User: The target is a VOC family protein from Gilvimarinus.

Target sequence: MQSLTPYVFYNGDCRAAFEFYRDILQTPIDAIMTYGEAPGGSPVADDYKNKIMHASMKIGASTLMASDAPPGNYQKPQGVSICLQTDTAAEAETLYGALSAGGDIQMPIEKTFWAERFGAFTDKFGIKWMINCDPVE

Starting nanobody, numbered sequentially along the chain: QVQLQESGGGLVQPGGSLRLSCAASGTLSSIPWLGWYRQAPGKERELVASITIVLWTFYAESVEGRFTISRDNVKNTLYLQMNSLKPEDTAMYYCRDIKGTSWGQGTQVTVSS

Predicted structure:
Amino acid sequence: MQSLTPYVFYNGDCRAAFEFYRDILQTPIDAIMTYGEAPGGSPVADDYKNKIMHASMKIGASTLMASDAPPGNYQKPQGVSICLQTDTAAEAETLYGALSAGGDIQMPIEKTFWAERFGAFTDKFGIKWMINCDPVE
Amino acid sequence: QVQLQESGGGLVQPGGSLRLSCAASGTLSSIPWLGWYRQAPGKERELVASITIVLWTFYAESVEGRFTISRDNVKNTLYLQMNSLKPEDTAMYYCRDIKGTSWGQGTQVTVSS
Repeated sequence: MQSLTPYVFYNGDCRAAFEFYRDILQTPIDAIMTYGEAPGGSPVADDYKNKIMHASMKIGASTLMASDAPPGNYQKPQGVSICLQTDTAAEAETLYGALSAGGDIQMPIEKTFWAERFGAFTDKFGIKWMINCDPVE
Repeated sequence: QVQLQESGGGLVQPGGSLRLSCAASGTLSSIPWLGWYRQAPGKERELVASITIVLWTFYAESVEGRFTISRDNVKNTLYLQMNSLKPEDTAMYYCRDIKGTSWGQGTQVTVSS
């Protein structure tokens, strides 16, 4: 086994989501491919051909992969969160504030008994996140 | 680049079935989008079936309900199960990485009248 890689689905806004994460996390989008790029014809209607069949980006030592679900296949993610482990309280607060913008807050970022900072939210694209910073000794 | 080799073609009567195989020289499971194309004489190649890394499948209208694409990442093989074959399905069939730049030799499927 080499790694664990989350794969997430969007309802047509995968490109916007990855550009949002690229700018906040300051990491490039490694791959991005649309449904319309298939030689010999697109497998989707014209209004969906520019949507993302597959995208990837590195986040720290991990990779995030995603697509726009084909029409009629999208299900809002439930019961899963992506946790960002951060090095400092300042980093945790910065990422929390930026990634949660326009989304829904589950736990405001704050110091807890297990973490120097912890917060939880759903971003404006429907992906659930946690931000954690371990205690400083 | 992963090299792909087609096999399983042949001569079959209308209404018959064939299963095409596509063996890979490298790791198939990392390829985001795989497909089967076909080319009848004098026609351009057309995408007849494709499958994503997360197993969503897409089919041309002319084969939907009759053809099934699948990938077996353990055997490192892509398949096309073709049922209820028609003379119109007669073509050279090719598998490929949708993003790829080359074609294999293909495997001939002939549906006799």

All structures and changes in binding here are computed, not measured.

Is Ile53Met/Trp56Phe likely to make the binder stickier toward the target?

Expert: Yes, likely stickier, so this becomes the running best. Both edits are in CDR2. Met53 rests against the target's Tyr7, as isoleucine does. Phe56 keeps tryptophan's contacts with the target's Phe9 and Pro70, trading Asp68 and Ala69 for Asn73. The smaller ring may fit better there, though either edit could supply the gain.

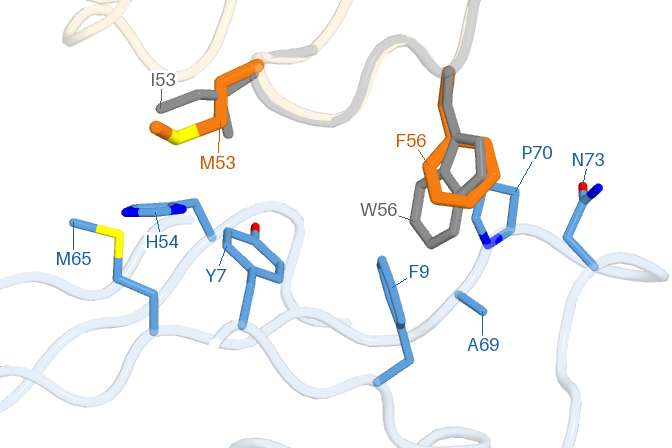
Ile53Met/Trp56Phe near the target's Tyr7, Phe9, Pro70 and Asn73, with old side chains gray, new ones orange and target residues blue. Dashes in these pictures mark polar contacts in a single prediction; the description keeps to bonds found in a majority of the models.

User: Any predicted binding benefit from Trp33Leu/Phe58Tyr?

Expert: None. It's a large predicted liability, with no reliable bound arrangement. In the running best, CDR1's Trp33 spans the target's Tyr35, Ala38, Pro43 and Met53, while CDR2's Phe58 meets its Tyr35, Pro43, Val44 and Pro70. Leucine offers less surface and tyrosine adds a polar hydroxyl, so either could disturb this largely nonpolar patch.

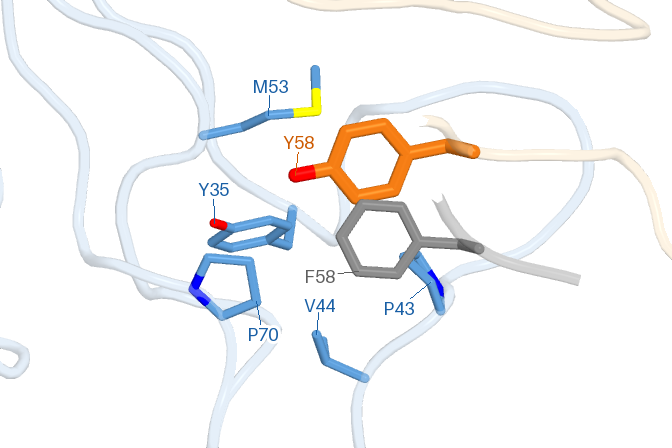
Phe58Tyr beside the target's Tyr35, Pro43, Val44 and Pro70.

User: Characterise the effect of Pro32Leu/Arg96Lys on binding to the target.

Expert: Neutral: predicted binding is about the same, and the edits are not kept. In CDR1, Leu32 touches the target's Met33 and His54 just as proline does. In CDR3, Arg96 only grazes the target's Pro39, and lysine finds no lasting partner. The binder's Phe56 picks up the target's Ala69, without evident benefit.

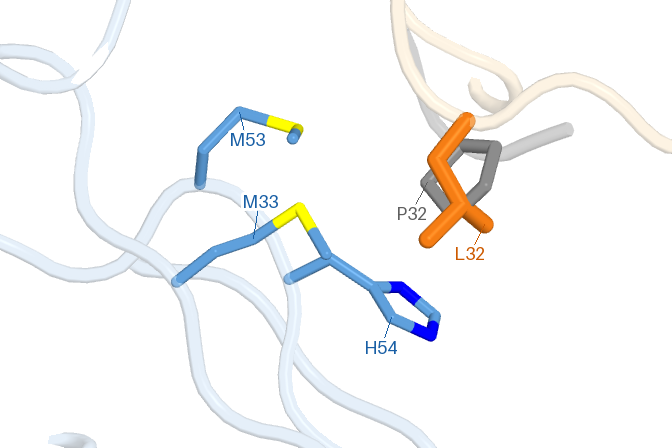
Pro32Leu beside the target's Met33, Met53 and His54.

User: True or false: the Trp33Met/Thr52Ile variant binds the target less tightly than the running best does.

Expert: True, it is predicted to bind far less tightly, and its placement is uncertain. The binder's Trp33 and its CDR2 residue Thr52 both lean on the target's Met53. Flexible methionine lacks tryptophan's broad face, and isoleucine is bulkier than threonine, so their shared fit may be spoiled.

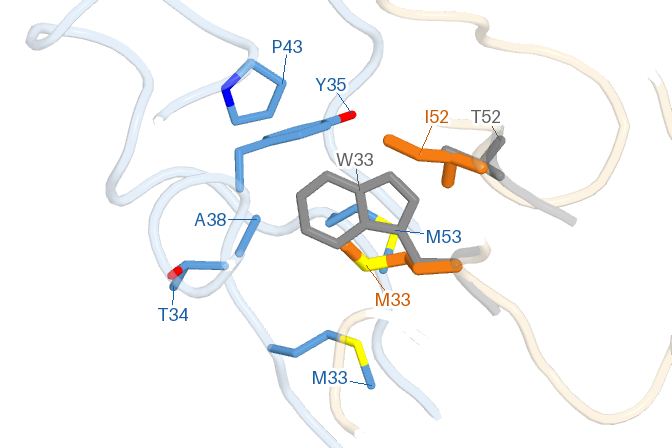
Trp33Met/Thr52Ile laid onto the earlier design's pose, near the target's Tyr35, Ala38, Pro43 and Met53.

User: Is Val54Pro/Arg96Phe/Lys99Ser likely to make the binder stickier?

Expert: Yes, likely stickier, and this is the new running best. In CDR2, Pro54 keeps valine's contacts with the target's Tyr7 and Phe9 and may stiffen the loop. Phe96 settles against the target's Pro39, which arginine only brushes, a natural pairing of aromatic ring and proline. In CDR3, Ser99 gives up lysine's salt bridge to the target's Glu37 and most of its contact with Met33. Meanwhile the binder's Trp33 gains that same methionine, and the binder's Met53 gains the target's His54. No single edit can be credited.

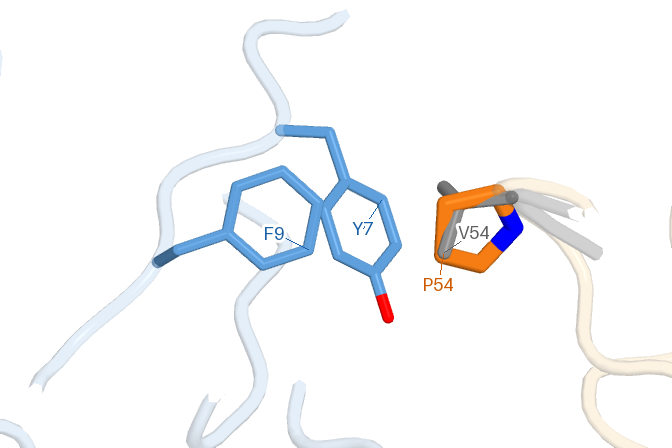
Val54Pro beside the target's Tyr7 and Phe9.

User: Is any binding benefit expected from Met53Leu/Phe58Leu?

Expert: None. It's a severe predicted liability, leaving no trustworthy pose. The binder's Met53 now reaches the target's Tyr7, His54 and Met65, and Phe58 lies against the target's Tyr35, Pro43 and Pro70. Leucine is nonpolar too, but has neither methionine's reach nor phenylalanine's flat ring, which suggests that shape matters.

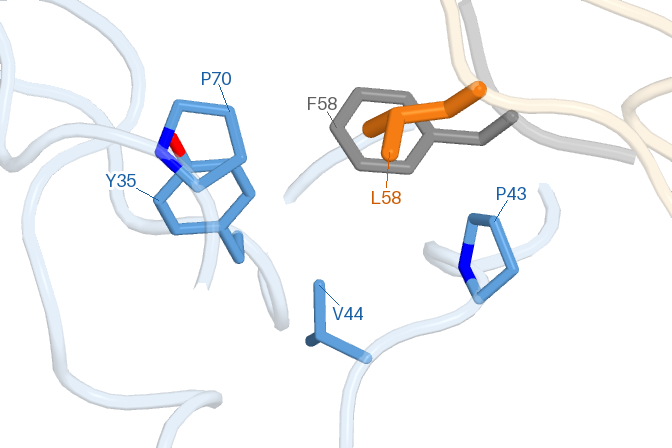
Phe58Leu beside the target's Tyr35, Pro43, Val44 and Pro70.

User: Characterise the effect of Trp33Met/Pro54Ser on binding.

Expert: Unfavourable: predicted binding suffers. Methionine at binder position 33 holds the target's Pro43 and Met53 but loses its Met33, Tyr35 and Ala38. Ser54 keeps the target's Phe9 and loses Tyr7. Both edits shrink the nonpolar footprint, a plausible cause. The drop is milder than with Trp33Met/Thr52Ile, which hints that Thr52Ile does harm of its own, though the backgrounds differ.

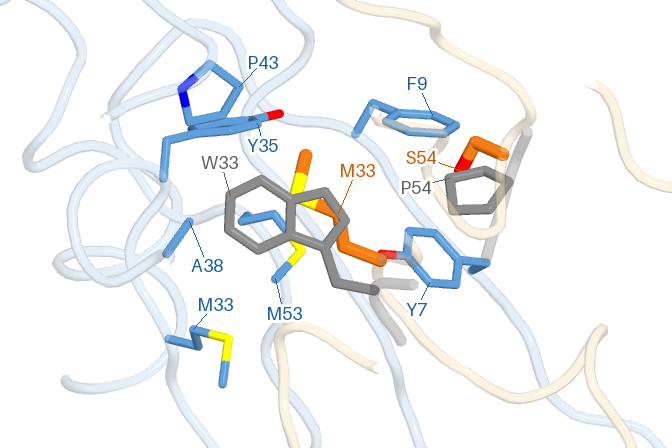
Trp33Met/Pro54Ser near the target's Tyr7, Phe9, Tyr35, Pro43 and Met53.

User: True or false: the Met53Leu/Pro54Ile/Phe96Arg variant binds less tightly than the running best.

Expert: True, much less tightly in the prediction. Leu53 retains the target's Tyr7 but falls short of His54 and Met65. Ile54 still meets the target's Tyr7 and Phe9, while Arg96 has only a faint contact with its Pro39. Lost packing at binder positions 53 and 96 may explain the decline, along with the loss of proline's rigidity.

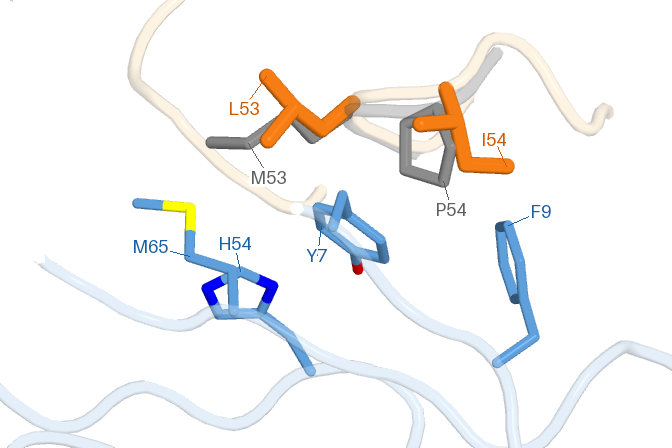
Met53Leu/Pro54Ile near the target's Tyr7, Phe9, His54 and Met65.

User: Is Met53Gly/Phe58Leu/Ile98Leu likely to make the binder stickier?

Expert: No, likely far less sticky, with no dependable binding position. Glycine removes the side chain that reaches the target's Tyr7, His54 and Met65, and Leu58 lacks the ring that meets its Tyr35. CDR3's Ile98 normally touches the target's Ala38, but the effect of leucine there cannot be separated from those bigger changes.

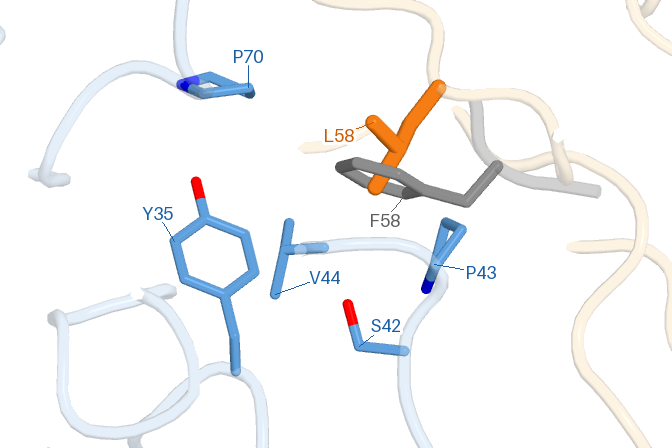
Phe58Leu among the target's Tyr35, Ser42, Pro43, Val44 and Pro70.

User: Any predicted binding benefit from Phe58Tyr/Ile98Val?

Expert: None. It's a major predicted liability, and the complex is poorly defined. The edits are chemically small: a hydroxyl added near the target's Tyr35, Pro43 and Pro70, and a carbon removed beside its Ala38. Phe58Tyr also features in an earlier steep drop, making it the stronger suspect, perhaps because the site cannot accommodate the hydroxyl.

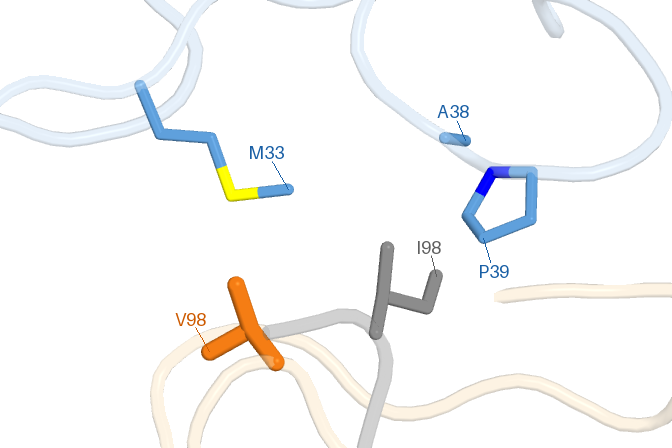
Ile98Val laid onto the earlier design's pose, near the target's Met33, Ala38 and Pro39.

User: Characterise the effect of Ser30Lys/Leu55Gly on binding.

Expert: Favourable: predicted binding improves, and this takes over as the running best. In CDR1, Ser30 has no regular partner, whereas lysine just reaches the target's Gln2. Neither leucine nor glycine at CDR2 position 55 makes steady contact. The contacts explain little here, although glycine might let the loop turn more comfortably after the binder's Pro54.

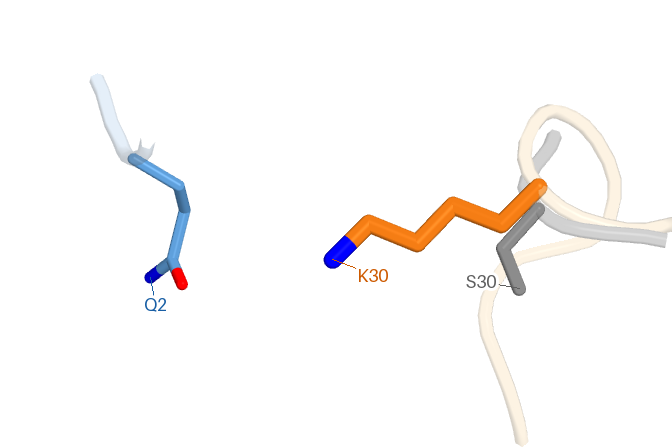
Ser30Lys beside the target's Gln2.

User: True or false: the Phe56Glu/Phe58Leu variant binds less tightly than the running best.

Expert: True, predicted binding is far weaker, and no convincing pose emerges. The binder's phenylalanines both meet the target's Pro70, with Phe56 also covering Phe9 and Asn73, and Phe58 covering Tyr35, Pro43 and Val44. Removing both rings and adding a negative charge probably suits this mostly hydrophobic surface poorly.

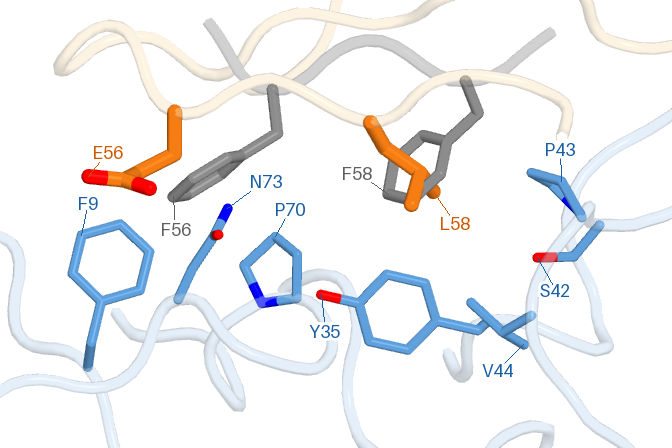
Phe56Glu/Phe58Leu near the target's Phe9, Tyr35, Pro43, Pro70 and Asn73.

User: Is Phe58Tyr/Ser99Thr likely to make the binder stickier?

Expert: No, likely much less sticky. Tyr58 keeps the target's Pro43 but loses Tyr35, Val44 and Pro70. The binder's Trp33 also leaves the target's Met33, Tyr35 and Pro43 and picks up Pro39, while the binder's Pro32 and Ile98 gain that methionine. Thr99 skims the target's Met33 just as serine does, so the hydroxyl at position 58 seems the likelier cause of the rearrangement.

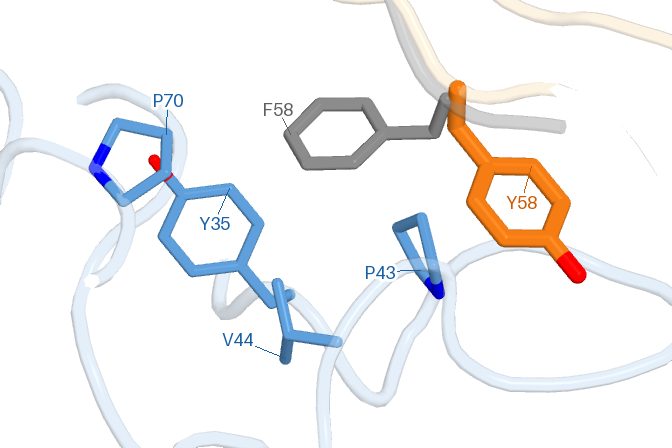
Phe58Tyr with the target's Tyr35, Pro43, Val44 and Pro70.

User: Is any binding benefit expected from Met53Leu/Pro54Ala?

Expert: None. It's a heavy predicted liability. Ala54 preserves proline's contacts with the target's Tyr7 and Phe9, but Leu53 again touches Tyr7 without His54 or Met65. The binder's Phe96 is intact this time, which points toward methionine's lost reach, though a looser loop without proline could contribute.

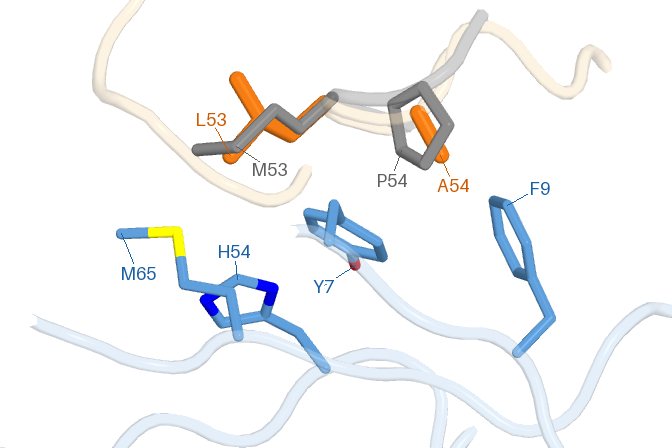
Met53Leu/Pro54Ala beside the target's Tyr7, Phe9, His54 and Met65.

User: Characterise the effect of Trp33Asp/Pro54Glu/Ser99Ala on binding.

Expert: Strongly unfavourable: predicted binding suffers, and the binder has no clear placement. Aspartate replaces the broad ring lying against the target's Met33, Tyr35, Ala38, Pro43 and Met53, and glutamate is brought to its Tyr7 and Phe9. Burying charges on such surfaces is usually costly. The binder's Ser99 makes so little contact that alanine probably matters less.

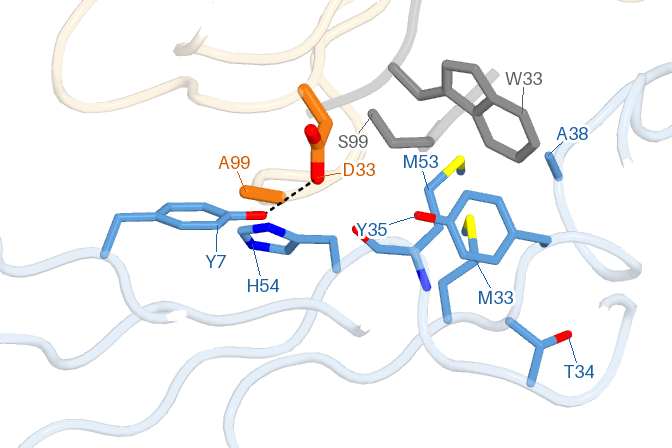
Trp33Asp/Ser99Ala near the target's Met33, Tyr35, Ala38 and Met53.

User: True or false: the Lys30Thr/Phe56Arg variant binds less tightly than the running best.

Expert: True, far less tightly by prediction, with the pose left in doubt. The binder's Lys30 has only a glancing contact with the target's Gln2, whereas Phe56 sits against its Phe9, Pro70 and Asn73. Swapping that ring for a long, charged chain is the more plausible problem.

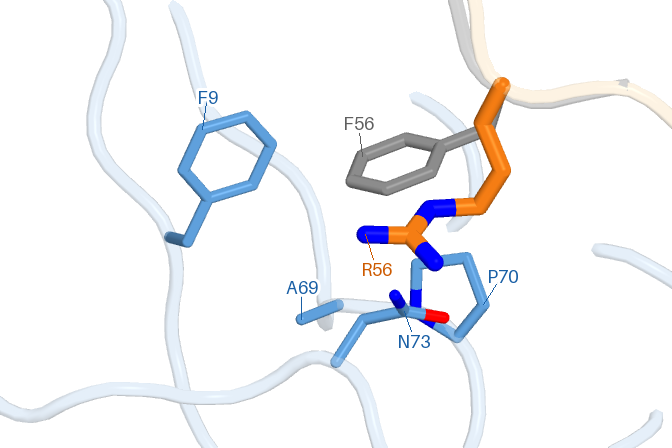
Phe56Arg laid onto the earlier design's pose, near the target's Phe9, Ala69, Pro70 and Asn73.

User: Is Pro54Val/Phe56Ile likely to make the binder stickier?

Expert: No, likely far less sticky, and no credible pose appears. The binder's Pro54 and Phe56 both contact the target's Phe9. Valine at position 54 meets the target's Tyr7 and Phe9 in earlier designs, so suspicion falls more on Ile56. Nonpolar character without an aromatic ring may not suffice there.

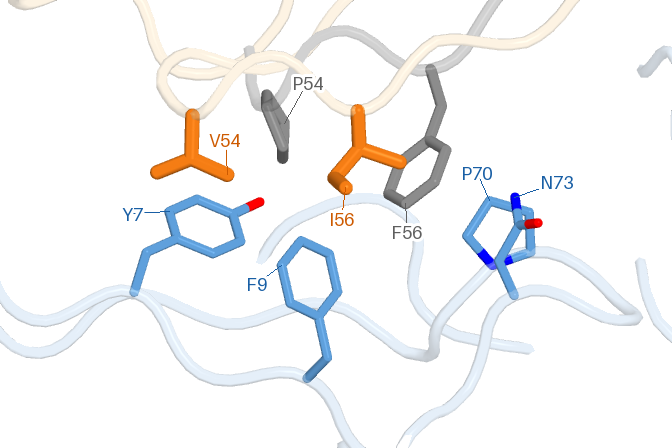
Pro54Val/Phe56Ile near the target's Tyr7, Phe9, Pro70 and Asn73.

User: Which design is best overall, and what does this target want from a binder?

Expert: The best carries Ser30Lys/Ile53Met/Val54Pro/Leu55Gly/Trp56Phe/Arg96Phe/Lys99Ser. It is predicted to bind far better than the starting nanobody, with moderate confidence in the modelled interface.

Its sequence: QVQLQESGGGLVQPGGSLRLSCAASGTLSKIPWLGWYRQAPGKERELVASITMPGFTFYAESVEGRFTISRDNVKNTLYLQMNSLKPEDTAMYYCFDISGTSWGQGTQVTVSS

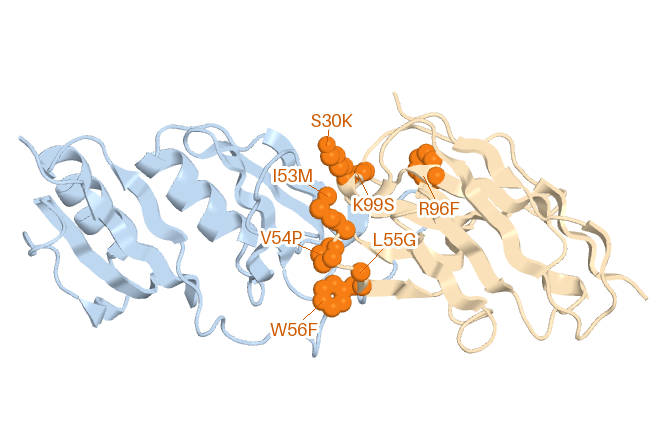
The whole final complex, with the target pale blue, the binder pale orange and side chains that differ from the start as orange spheres.

The predictions favor a largely nonpolar, closely fitted surface. The binder's Trp33 and Phe58 share the target's Tyr35 and Pro43, and every design replacing either fares worse. In CDR2, the preferred set is a long, flexible Met53 reaching the target's Tyr7, His54 and Met65, a compact Pro54 against its Tyr7 and Phe9, and an aromatic Phe56 at its Phe9, Pro70 and Asn73.

The target's Pro39 is met by the binder's Phe96 and by the unedited framework residue Tyr37, which also hydrogen-bonds to that proline's backbone. Supporting contacts join binder Pro32 to target His54, binder Thr52 to target Met53, and binder Ile98 to target Ala38. The binder's Lys30 and Gly55 are favored as a pair, for unclear reasons.

The predictions argue against charges at binder positions 33, 54 and 56, smaller side chains at 33, leucine or glycine at 53, isoleucine at 56, and tyrosine or leucine at 58. Because the edits come in groups, each preference is an inference, best supported where it recurs, as at positions 33, 53 and 58.